# Editing a minibinder against YlqD

The target is the YlqD protein from Halobacillus.

Target sequence: MVPKSDFVPHTYISFHVKGRGLTFPFFTIQRKNEKGGSWMQIIRKIPVKQVLTETSRELLIERFEKQSSQLDQECRQLAFEQKKLERKPGMSKQEVEKRFSKEISRRKEQMRWITGQLSQLSILPDHSELEIDEVEAILTVEEGDDWKTAVTEQQIIIKDGKVIRAR

Starting binder: SEEFERKAQELIDKSLESDTAEEGLKYIIKVLKEMISYVPKSNPVYPFVKQYLKDAKIVQNEKDPIDKEILTAELKIFAKKLFEAIIS

Structure prediction before any mutation:
């Protein structure tokens, strides 16, 4: 029997929907208790980097500013919901504040990362590769797999909307 | 699509204005079902709509009231962003 408390926090996945750069940070990954201890699933976080050009710089600035505005809205909504819950009878104000603060802090950390990327956009020369996103892959590691290949760092490089390297 | 936009916007507004997680989740589930009916499976947004609907149903059964409220707040925000992505 697996308690419902094993429900795992969300993993962020970033997608470009018709060039809008929306981020949908909700994904649940459960560790399966499957038989066959000859395999297991791991999560690989793969950075996505974009080659900077005059055009891509402008688009990235717009995307990052929109993402930062989105995160700020999320922080405000979470703060609003926190206050509502703190007013309910029988609720531990301290525990509510602790758990909501964790979620709000996570978003503020993402906003700080974006500020850093915006700063890099003003400094890095054209043709530089700037990390703009991170994707996750679920990989199955099986008995007999080559470990060096399994742990080799991977990245995705984008130029002008096309993947030019994916390894 | 004008009917979808009007109906989905109303459901999103009701979820954001809801007084309880239970009420908010009800509206969130309704709008996600509307999105599944409207959005073609080929649209990159479609897998996210399906996943959020699954997650909303799980959150509906969450026993911890603090986690339920946090997860519901997140779902409200994400449903709104999905809607904006679909109509733009």
């Amino acid at each position: 029997m697996v308690p419902k408390s094993d429900f795992v926090p969300h993993t962020y996945i970033s997608f470009h929907v018709k060039g809008r750069g929306l981020t949908f940070p909700f994904f649940t990954i459960q560790r399966k208790n499957e038989k066959g201890g000859s395999w297991m699933q791991i999560i690989r976080k793969i950075p996505v980097k974009q080659v900077l050009t005059e055009t891509s710089r402008e688009l990235l600035i717009e995307r990052f500013e929109k993402q930062s505005s989105q995160l700020d809205q999320e922080c405000r909504q979470l703060a609003f919901e926190q206050k509502k819950l703190e007013r309910k009878p029988g609720m531990s104000k301290q525990e509510v504040e602790k758990r909501f603060s964790k979620e709000i802090s996570r978003r503020k950390e993402q906003m700080r990362w974006i500020t850093g990327q915006l700063s890099q956009l003003s400094i890095l020369p054209d043709h530089s590769e700037l990390e703009i996103d991170e994707v996750e892959a679920i990989l199955t590691v099986e008995e007999g797999d080559d470990w060096k290949t399994a742990v080799t760092e991977q990245q995705i490089i984008i130029k002008d909307g096309k993947v030019i390297r994916a390894r | 699509s004008e009917e979808f936009e009007r109906k989905a916007q109303e459901l999103i507004d009701k979820s954001l204005e809801s007084d309880t997680a239970e009420e908010g989740l009800k509206y969130i589930i309704k709008v996600l079902k509307e999105m599944i009916s409207y959005v073609p499976k080929s649209n990159p947004v479609y897998p996210f709509v399906k996943q959020y609907l699954k997650d909303a149903k799980i959150v509906q059964n969450e026993k911890d009231p603090i986690d339920k409220e946090i997860l519901t707040a997140e779902l409200k925000i994400f449903a709104k962003k999905l809607f904006e992505a679909i109509i733009s």

Every structure and binding outcome here comes from computation rather than experiment.

## Step 1: D55Y/I66W

On a first computed look, D55Y/I66W seems to hurt binding severely. In the starting binder, D55 on helix 3 rests against target F26, and I66 on helix 4 nestles among target M91, E95, V96 and R99. The edited binder cannot be placed reliably on the target. Added bulk may be responsible, but neither edit can be blamed alone. The starting design remains the parent, the best design so far.

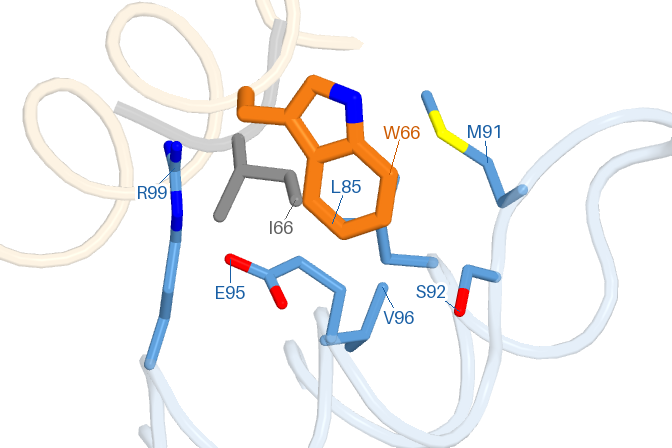
I66W near target M91, V96 and R99, with the old side chain gray, the new one orange and target residues blue. In every panel, a dashed line is a polar contact in that particular model; the text goes by what most predictions agree on, which may be fewer bonds.

## Step 2: D67E/E69F

The computed result for D67E/E69F is tighter binding. On binder helix 4, E67 preserves the salt bridge to target R99. The old E69 pairs with target K88 but sits near the like charge of target E81; F69 instead lies against target E81, K84 and L85. The pose shifts, and binder L16 gains a backbone hydrogen bond to target K84. Trading repulsion for packing plausibly helps, although this step cannot separate the edits. Both carry forward.

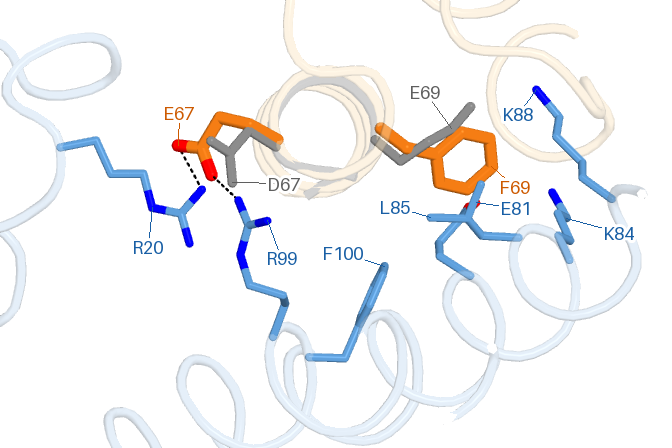
D67E/E69F with target E81, K84, L85, K88 and R99.

## Step 3: I58Y

I58Y yields a binder predicted to grip the target about as firmly as the parent. This helix 3 position exchanges target L22 for S5 and F7, while binder I77 loses contact with target L78. The gains and losses may cancel, and the parent keeps I58.

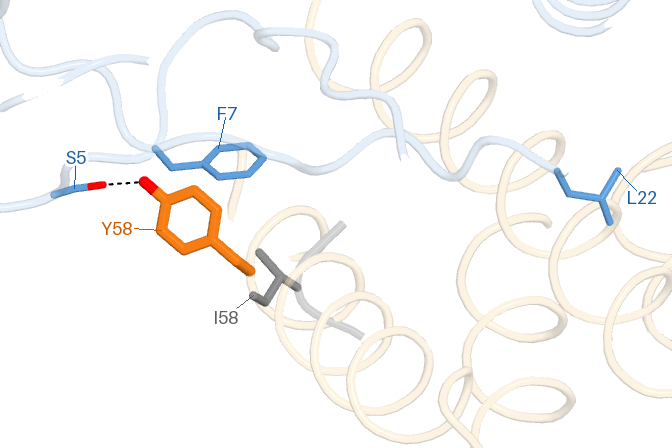
I58Y with target S5, F7 and L22.

## Step 4: Y52N

Y52N is predicted to enhance affinity over the parent. The tyrosine on binder helix 3 only grazes target Y12 and P25, and asparagine makes no lasting contact. These contacts do not explain the gain, though removing the ring may let the binder settle better. N52 carries forward.

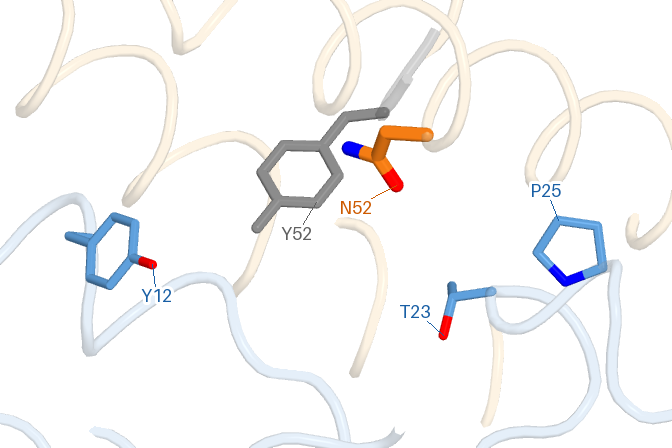
Y52N with target Y12, T23 and P25.

## Step 5: F69E

F69E is expected to render the binder less potent at binding than the parent. Glutamate recovers the salt bridge to target K88, but again brings negative charge near target E81 and gives up the ring's packing against E81 and K84. Binder L16 loses its hydrogen bond, while binder F78 picks up target Y12. This reversal isolates position 69 and suggests that an uncharged ring suits the site better than an acid. F69 stays.

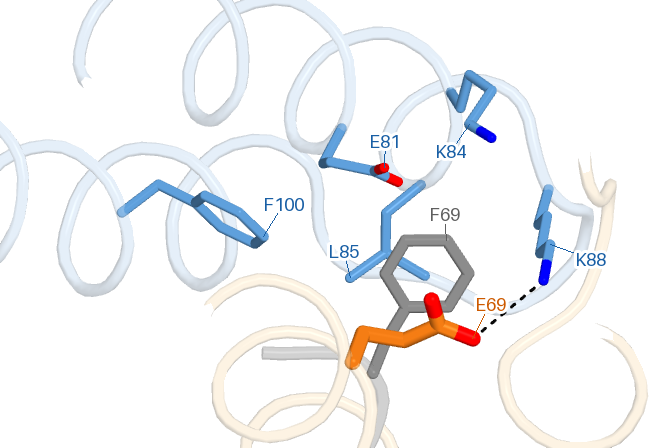
F69E with target E81, K84, L85 and K88.

## Step 6: L71K

After L71K, the modelled binder holds on more loosely than the parent. Neither side chain at this helix 4 position touches the target consistently, so direct contacts offer no explanation. The pose does move, perhaps because lysine disturbs the binder's own packing. The parent keeps L71.

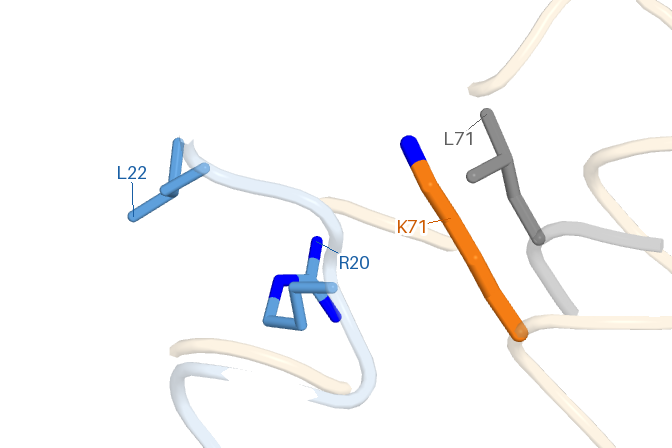
L71K with target R20 and L22.

## Step 7: I66N

In the prediction, I66N seems to hurt binding greatly. Isoleucine fits against target L85, E95, V96 and R99, whereas asparagine meets only M91. The binder shifts and gains some packing elsewhere, but its D64 and E74 lose their salt bridges to target R99 and R107, respectively. A polar amide is probably a poor partner for the hydrophobic patch around target L85 and V96. I66 stays.

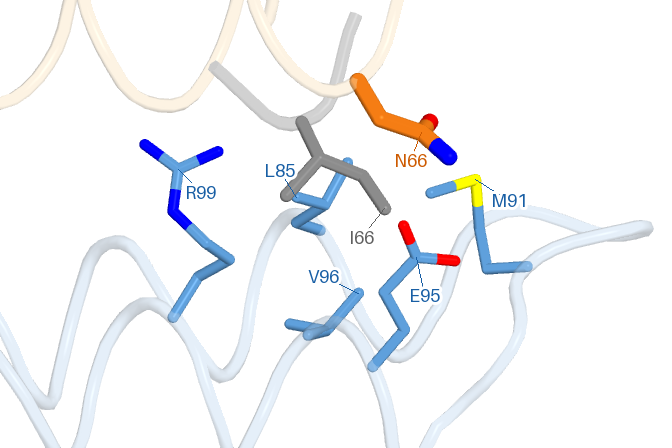
I66N with target L85, M91, V96 and R99.

## Step 8: V45I

Computed binding for V45I is essentially unaltered. Valine on binder helix 3 brushes target F15, and the larger isoleucine leans on target F7 in a shifted pose. Exchanging one aromatic neighbor for another appears to add little, so V45 remains.

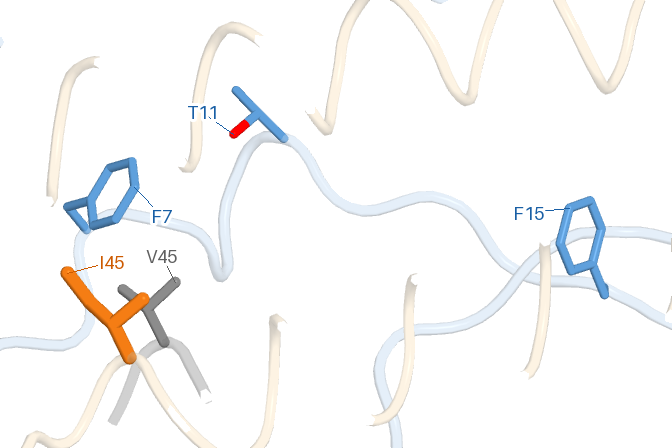
V45I with target F7, T11 and F15.

## Step 9: I70V

I70V yields a binder predicted to grip more firmly than the parent. Valine on helix 4 retains the contacts with target R99 and F100. As the pose adjusts, binder F69 reaches target F100, although binder D64 loses its salt bridge to target R99. The smaller side chain may make room for the two aromatic rings to meet. V70 carries forward.

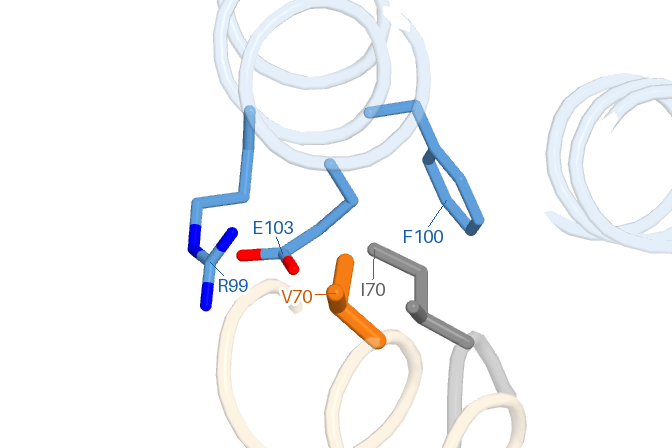
I70V with target R99, F100 and E103.

## Step 10: D19N

D19N is predicted to roughly preserve the parent's affinity. Either residue in this binder loop makes a backbone hydrogen bond with target K88, which suggests that the negative charge contributes little. The parent keeps D19.

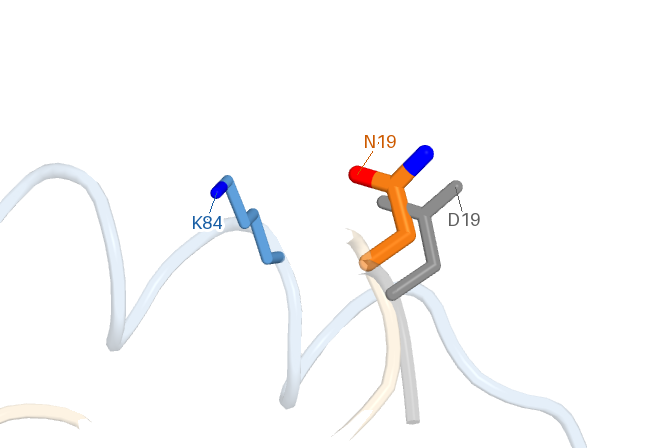
D19N with target K84.

## Step 11: S18N

S18N is expected to leave the binder about as potent at binding as the parent. The backbone hydrogen bond from this loop position to target K84 survives, probably because it does not depend on the serine side chain. S18 remains.

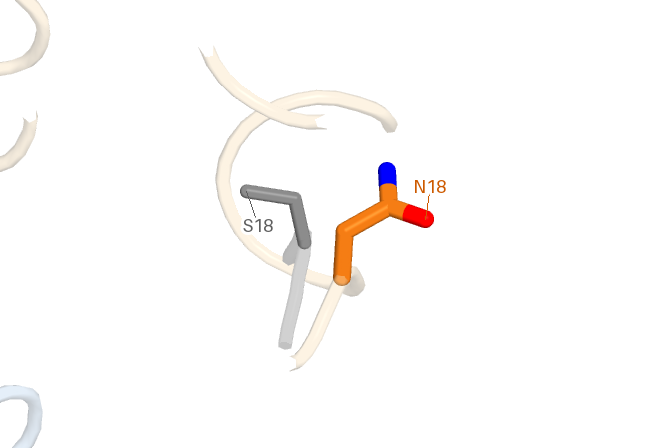
S18N, with no target residue near enough to be drawn.

## Step 12: E67Q/E74G

After E67Q/E74G, the modelled binder holds on more loosely than the parent. On helix 4, Q67 still touches target R99, but a hydrogen bond replaces the salt bridge. Binder G74 escapes the like charge of target E103 but forfeits the salt bridge to target R107. Binder L16 gains contact with target Q77. Either lost charge pair could matter, as could glycine's tendency to loosen helices. Neither edit is kept.

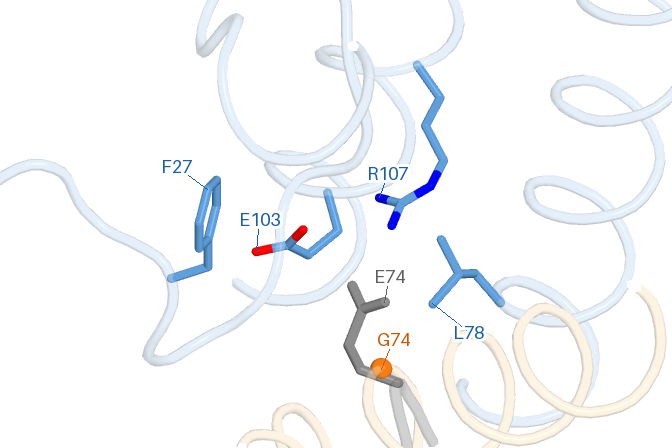
E74G with target F27, L78, E103 and R107.

## Step 13: E74W

By computation, E74W seems to hurt binding badly. The binder's new tryptophan lies against target P9, F27 and R107, but cannot form glutamate's salt bridge to R107. Together with the glycine variant, this suggests that the charge pair is valuable; the bulky ring may also push the binder into a poorer pose. E74 stays.

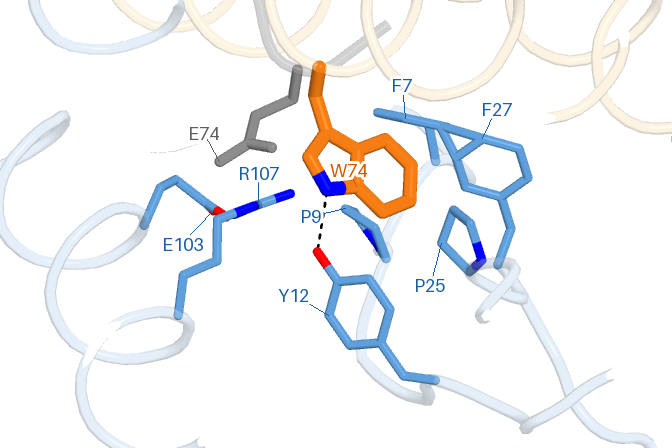
E74W with target P9, F27, E103 and R107.

## Step 14: F48H

The computed result for F48H is binding much like the parent's. Phenylalanine on binder helix 3 skims target I13, and histidine meets target F15 just as lightly, while binder E74 comes to rest against target E103. Position 48 appears peripheral in this parent, and F48 remains.

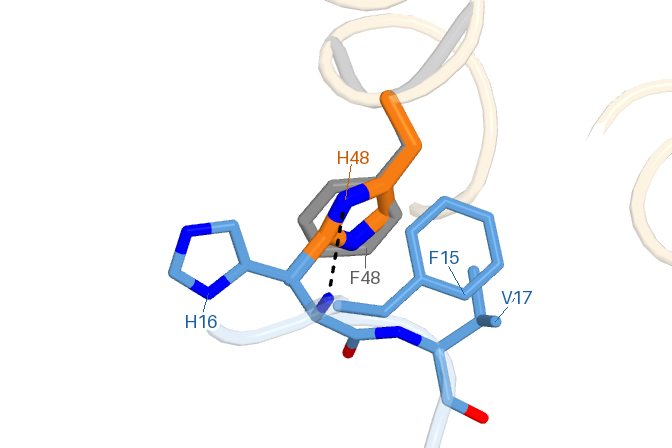
F48H with target F15, H16 and V17, the old binder laid onto the new pose.

## Step 15: I66P/S88Q

I66P/S88Q yields a binder predicted to grip less firmly than the parent. Proline gives up isoleucine's contacts with target L85, E95, V96 and R99 and touches only M91. At the binder's C terminus, serine has no stable partner, and glutamine only grazes target R20 and K66. The resemblance to I66N points to lost packing at position 66, although these edits are not separated. Neither is kept.

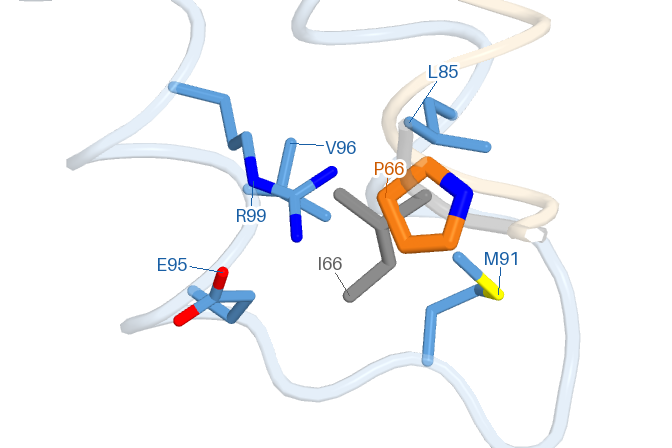
I66P with target L85, M91, V96 and R99.

## The resulting design

The best design carries Y52N/D67E/E69F/I70V. It is predicted to bind far better than the start, with a confidently modelled interface.

Final binder: SEEFERKAQELIDKSLESDTAEEGLKYIIKVLKEMISYVPKSNPVYPFVKQNLKDAKIVQNEKDPIEKFVLTAELKIFAKKLFEAIIS

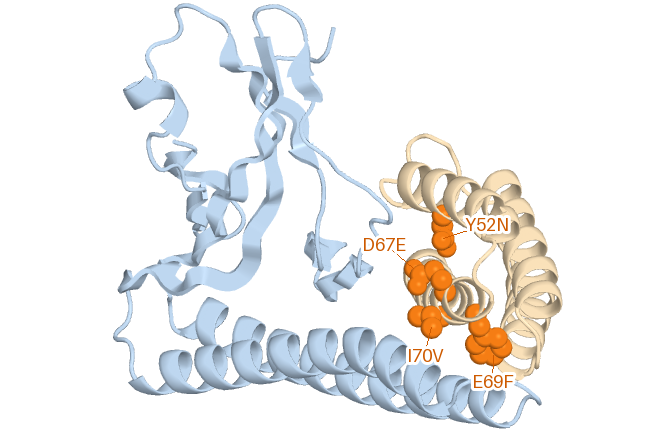
The final complex, with the target pale blue, the binder pale orange and side chains that differ from the start as orange spheres.

## What YlqD wants from a binder

The predictions favor an interface carried by binder helix 4, with a hydrophobic center. They prefer isoleucine at 66 against target L85 and V96, an aromatic ring at 69 against target E81, K84, L85 and F100, and compact valine at 70 against target R99 and F100.

Charge pairs surround this center. Binder E67 and E74 meet target R99 and R107, although the benefit of glutamate over aspartate at 67 is never isolated. Binder K76 and K81, both untested, pair with target E81 and E74. Binder L16, S18 and D19 add backbone hydrogen bonds to target K84 or K88, and positions 18 and 19 each tolerate asparagine. On helix 3, asparagine is favored over tyrosine at 52, while the edits at 45, 48 and 58 change little.

The predictions argue against asparagine, and probably proline, at binder position 66, glutamate at 69, lysine at 71, and replacing the acid at 74, especially with a bulky ring.